Side-chain substitutions in an antibody against a tyrosine-type recombinase/integrase

The target is a tyrosine-type recombinase/integrase from Enterobacterales, possibly a single domain of it: HFLNDLAGYTGSIITKTATQIIMLTGVRTQELRFARWEDINLEKKLWEIPAEVMKMKRPHIVPLSEQVITLFKQLEPISKHYPLVFIGRNDPRKPISKESINQVIELIGYKGRLTGHGFRHTMS

The starting binder is an antibody Fv: VH: QVQLVQSGAEVKKPGSSVKVSCKASGYTFAEKYISWVRQAPGQGLEWIGGIKPIIENTNYNAKFQGRVTITVDKSTTTAYMELSSLRSEDTAVYFCARDEYIELDLYMDVWGQGTTVTVSS VL: DIQMTQSPSSLSASVGDRVTITCKASQSIVGSLAWYQQKPGKAPKFLIYAASNLASGVPDRFSGSGSGTDFTLTISSLQPEDFATYFCQQVLKRPPTFGQGTKLEIK

Binder residues carry H: for the heavy chain or L: for the light, and target residues have no prefix. Numbering runs sequentially along each chain rather than following an antibody scheme. Every structure and every effect on binding here is computed, not measured.

The site consists mostly of loops. The binder's CDR-H2 lies against an acidic patch formed by Glu38, Asp39 and Glu48, CDR-H3 sits by Arg36, and the light chain meets His81, Tyr82 and Arg93. Each step makes one substitution in the best design so far, initially the starting Fv, and is judged against it.

Step 1, H:Lys52Tyr, replaces a CDR-H2 lysine that forms salt bridges with Glu38, Asp39 and Glu48 while lying near the positive Arg36. Predicted binding is far weaker. The variant cannot be placed reliably on the target, probably because a neutral ring cannot replace those charge pairs.

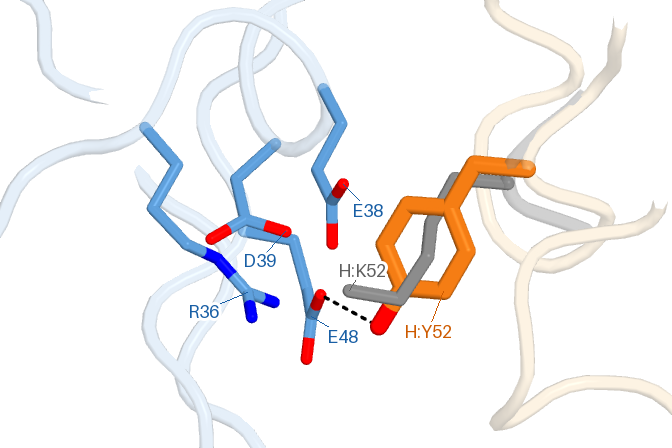
H:Lys52Tyr, with the old side chain gray, the new one orange, and target residues Arg36, Glu38, Asp39 and Glu48 blue. The close-ups each come from a single predicted structure, whose polar contacts are dashed; the discussion ignores those that don't recur across predictions.

Step 2 is H:Tyr33Val in CDR-H1, where the tyrosine rests against Glu38. Predicted binding hardly changes, so tyrosine stays. Valine also touches Glu38, with small rearrangements elsewhere, which suggests that this contact needs no ring.

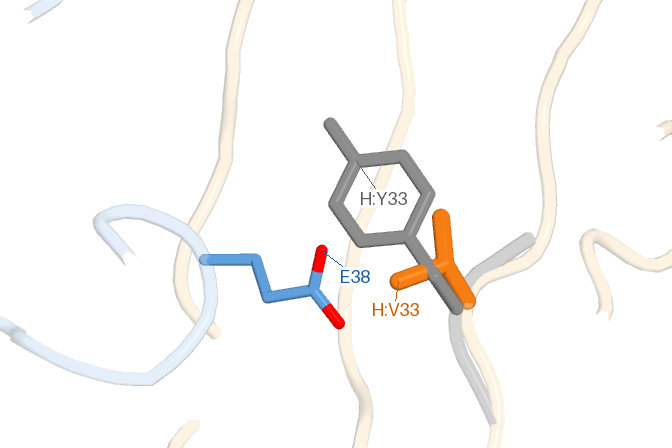
H:Tyr33Val beside target Glu38.

In step 3, L:Gly31Asn adds a side chain to a CDR-L1 position that only grazes Arg93. The prediction is about level, and glycine remains. Asparagine hydrogen-bonds to Arg93, but that may merely replace bonds to water.

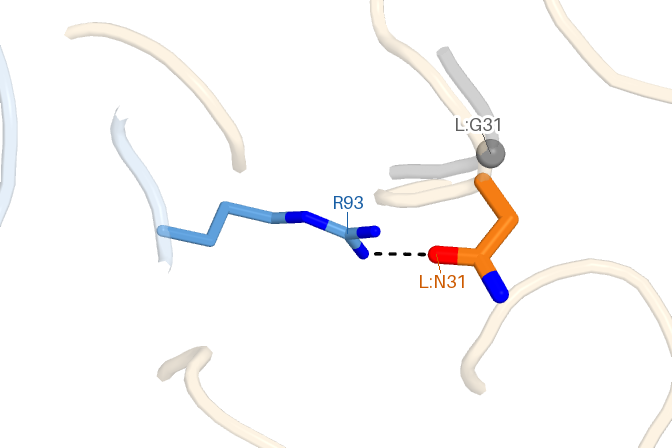
L:Gly31Asn beside target Arg93.

Step 4, L:Lys93Tyr, changes a CDR-L3 lysine lying against His81 and Tyr82. It is predicted to diminish binding sharply. No dependable complex emerges to show why, though either the lost charge or the rigid ring could be responsible.

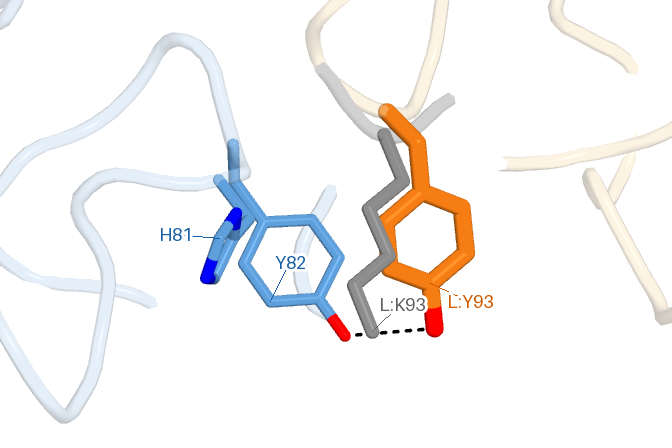
L:Lys93Tyr with target His81 and Tyr82.

Step 5 makes L:Ser32Asp in CDR-L1, where serine just brushes Arg93. Predicted binding falls steeply, and the model finds no trustworthy placement. An acid near an arginine might look attractive, and the contacts do not explain the loss.

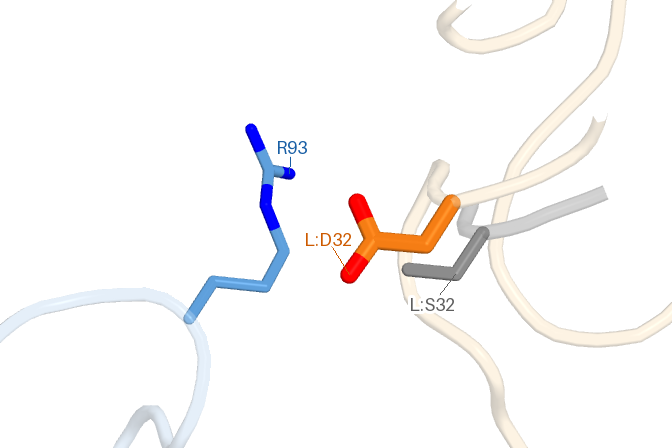
L:Ser32Asp beside target Arg93.

Step 6, L:Lys93Arg, returns to the lysine against His81 and Tyr82. Predicted binding is essentially unchanged, and lysine is retained. Arginine keeps the same contacts, plausibly because it too is long, flexible and positive.

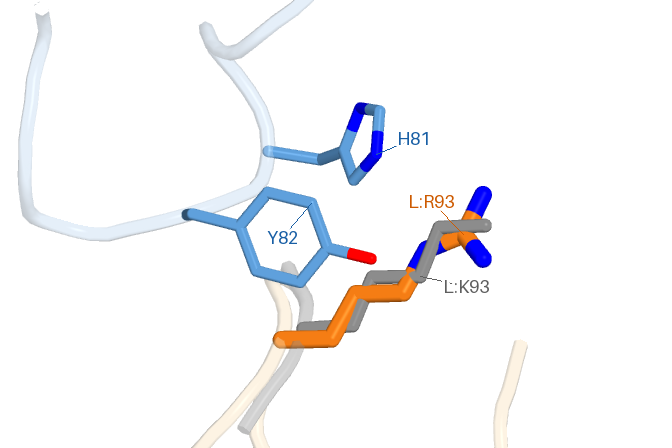
L:Lys93Arg with target His81 and Tyr82.

Step 7 tries L:Lys93Trp at the same position beside His81 and Tyr82. Binding is predicted to be much weaker, with no reliable arrangement of the complex. Taken with tyrosine and arginine, this suggests a preference for a flexible cation over an aromatic ring, although charge and shape are not separated.

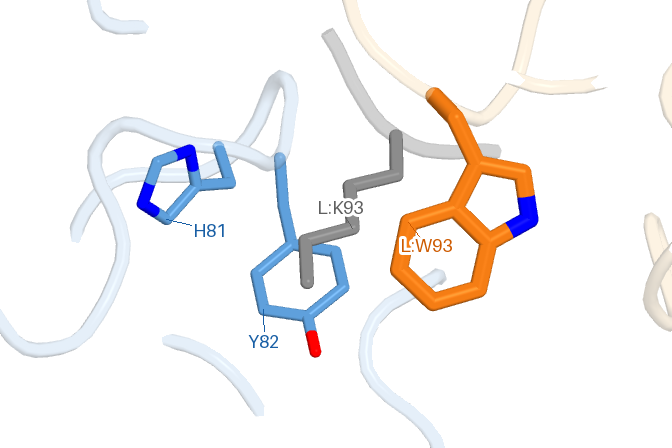
L:Lys93Trp with target His81 and Tyr82.

Step 8, H:Lys52Ser, puts a small polar residue in place of the lysine paired with Glu38, Asp39 and Glu48. This is predicted to diminish binding greatly, and the binder's position becomes uncertain. Since large and small neutral replacements fare alike, the positive charge is probably what matters.

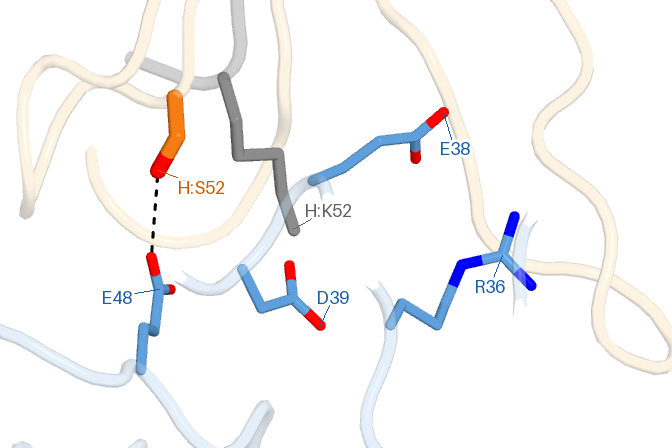
H:Lys52Ser with target Arg36, Glu38, Asp39 and Glu48.

Step 9 is L:Arg94Ser in CDR-L3, where arginine leans on His81 and hydrogen-bonds with it. Predicted binding is weaker, so arginine stays. Serine still touches His81 and keeps the bond between the backbones, but the additional hydrogen bonding disappears, which may account for the decline.

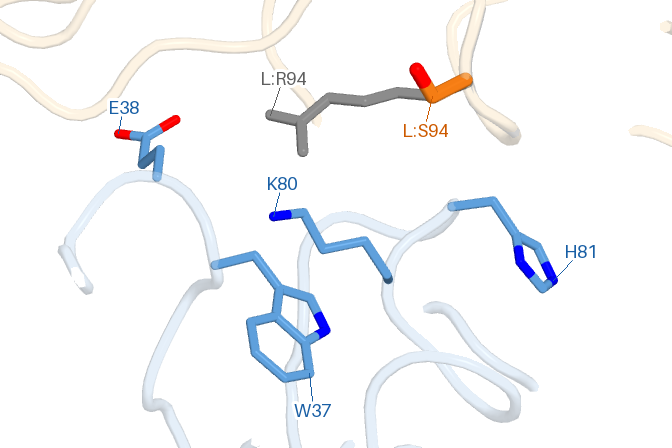
L:Arg94Ser with target Trp37, Glu38, Lys80 and His81.

In step 10, H:Ile54Lys replaces a CDR-H2 isoleucine nestled against Glu48, Pro59 and Ile61. Predicted binding holds steady, and the substitution is not kept. Lysine forms a salt bridge with Glu48 but gives up Pro59 and Ile61, while H:Ile55 loses Leu46 and H:Glu31 ends up near the similarly charged Glu48. The gain and the costs appear to cancel.

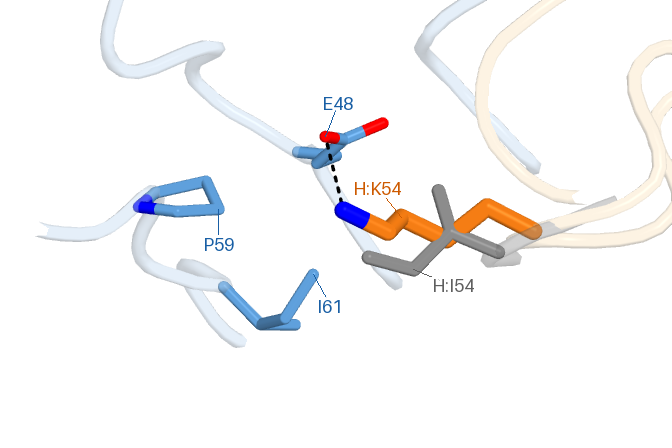
H:Ile54Lys with target Glu48, Pro59 and Ile61.

Step 11, L:Gly31Ala, adds a methyl group to the glycine at the edge of Arg93. It makes no appreciable difference to predicted binding. Alanine's contact is just as faint, so it seems to offer nothing new, and the starting Fv is still the best design so far.

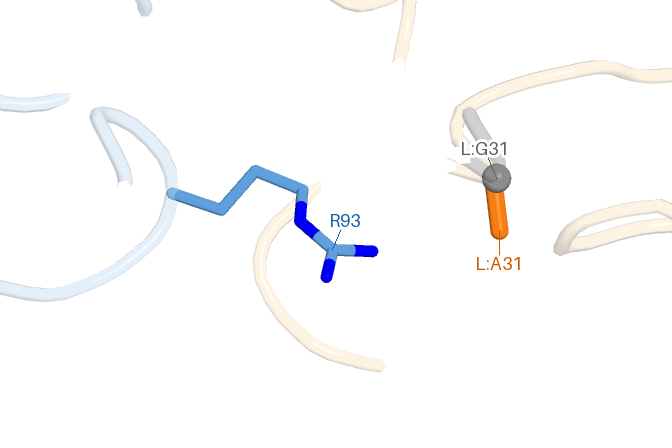
L:Gly31Ala beside target Arg93.

Step 12 makes L:Val30Tyr in CDR-L1, where valine sits against Arg93. The substitution is predicted to boost binding and is carried forward. Tyrosine keeps Arg93 and also reaches Pro92. Aromatic rings pack well against proline and arginine, so broader coverage of this loop is the likely benefit.

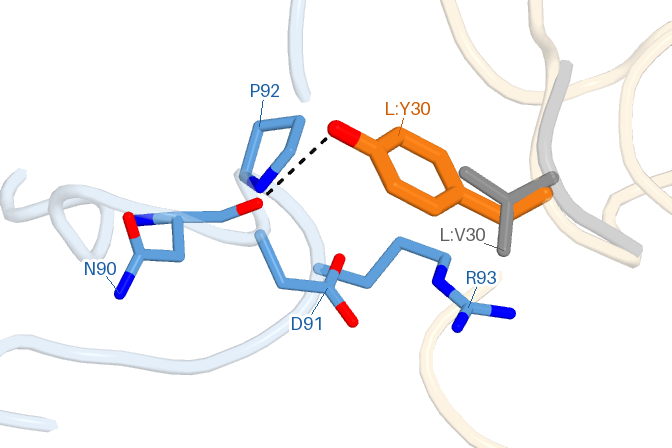
L:Val30Tyr with target Asn90, Asp91, Pro92 and Arg93.

Step 13, H:Tyr101Lys, replaces a CDR-H3 tyrosine that lies against Arg36. Predicted binding is stronger, making this the best design so far. Lysine still touches Arg36, despite their like charges, and forms a salt bridge with Glu52. Nearby, H:Leu104 gains a backbone hydrogen bond with Arg36, while H:Lys52 loses both its close approach to Arg36 and its salt bridge with Glu38. The new pairing with Glu52 probably helps, though these shifts may contribute.

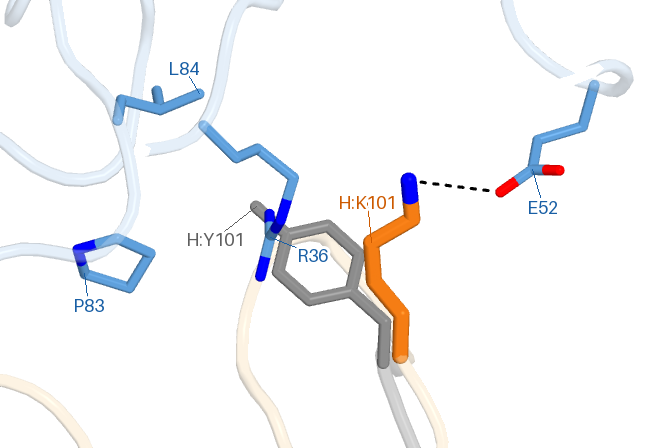
H:Tyr101Lys with target Arg36, Glu52, Pro83 and Leu84.

Step 14 is H:Asp105Gln in CDR-H3, where aspartate now only skims Arg36, Pro83 and Arg93. Binding is predicted to strengthen, and glutamine is adopted. It touches the same residues just as lightly, so the contacts leave the gain unexplained.

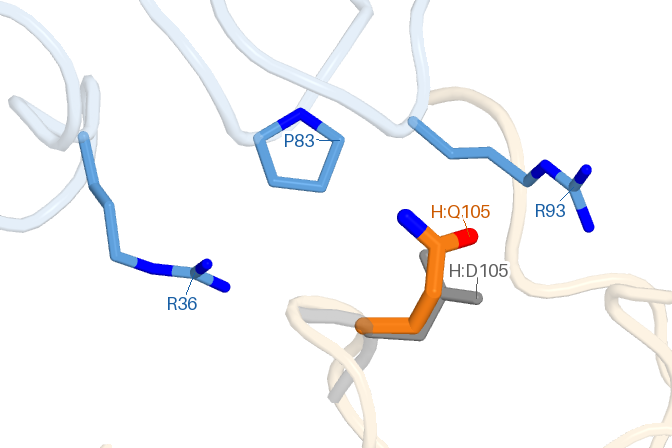
H:Asp105Gln with target Arg36, Pro83 and Arg93.

In step 15, H:Leu106Lys changes a CDR-H3 leucine that at this point has little contact with Arg36 and Glu38. Predicted binding is about the same, so leucine stays. Lysine forms a salt bridge with Glu38, and H:Asn57 gains contacts there too, but the cost of stripping water from the charges may offset this.

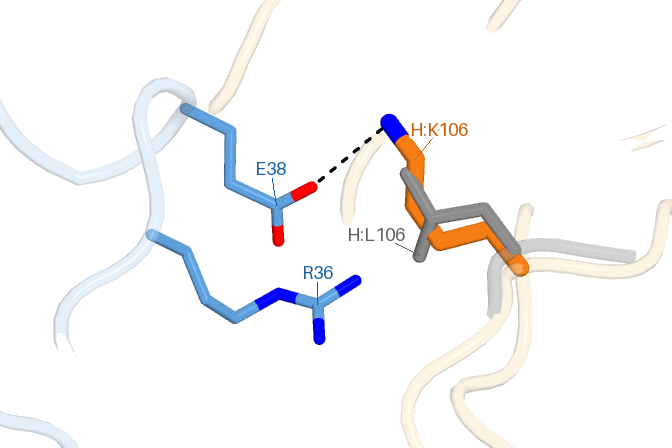
H:Leu106Lys with target Arg36 and Glu38.

Step 16, H:Tyr33Met, revisits the tyrosine resting on Glu38. The prediction scarcely moves, and tyrosine is kept. Methionine maintains the contact and H:Asn57 again engages Glu38, so this position appears to tolerate quite different shapes.

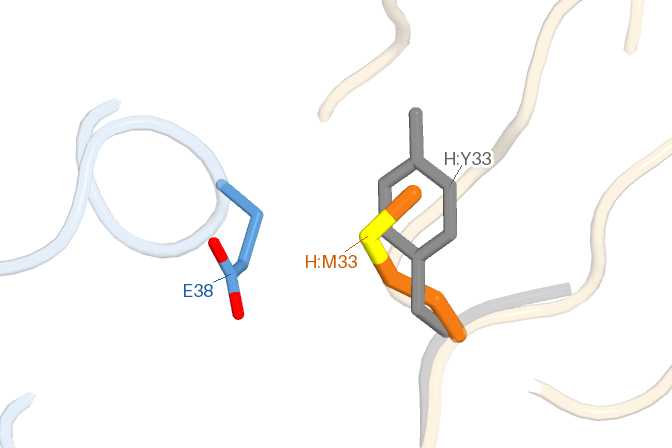
H:Tyr33Met beside target Glu38.

The best design overall combines L:Val30Tyr, H:Tyr101Lys and H:Asp105Gln. Its predicted binding is far stronger than that of the starting Fv, and its interface is modelled with confidence.

Its sequence is: VH: QVQLVQSGAEVKKPGSSVKVSCKASGYTFAEKYISWVRQAPGQGLEWIGGIKPIIENTNYNAKFQGRVTITVDKSTTTAYMELSSLRSEDTAVYFCARDEKIELQLYMDVWGQGTTVTVSS VL: DIQMTQSPSSLSASVGDRVTITCKASQSIYGSLAWYQQKPGKAPKFLIYAASNLASGVPDRFSGSGSGTDFTLTISSLQPEDFATYFCQQVLKRPPTFGQGTKLEIK

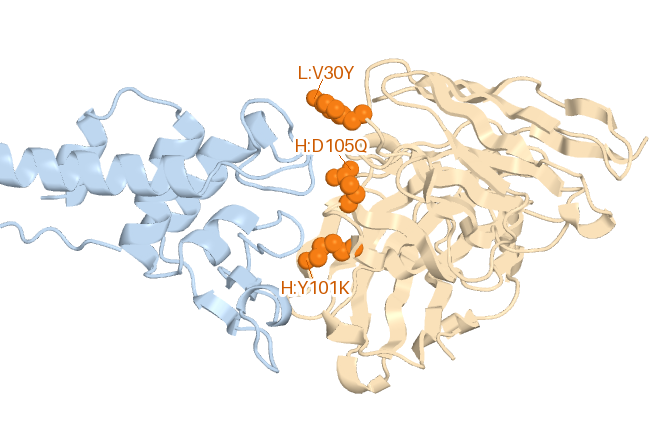
The whole final complex, with the target pale blue, the binder pale orange and the side chains that differ from the start as orange spheres.

Against this target, the predictions favor lysines that reach its acidic residues: H:Lys52 for Asp39 and Glu48, and H:Lys101 for Glu52. The rest of CDR-H2 supports the modelled interface, with H:Ile54 and H:Ile55 supplying packing, H:Glu56 pairing with Lys44 and H:Asn57 bonding to the target backbone, although of these only H:Ile54 is varied. In CDR-H3, neutral H:Gln105 is preferred to aspartate. On the light chain, the predictions favor aromatic L:Tyr30 over Pro92 and Arg93, lysine or arginine at L:93 beside Tyr82, and L:Arg94 against His81.

They argue against neutral replacements for H:Lys52, aromatic rings in place of L:Lys93, aspartate in place of L:Ser32, and trimming L:Arg94 to serine. Positions H:33, H:54, H:106 and L:31 accept the substitutions tried without predicted benefit, even where a new salt bridge or hydrogen bond appears.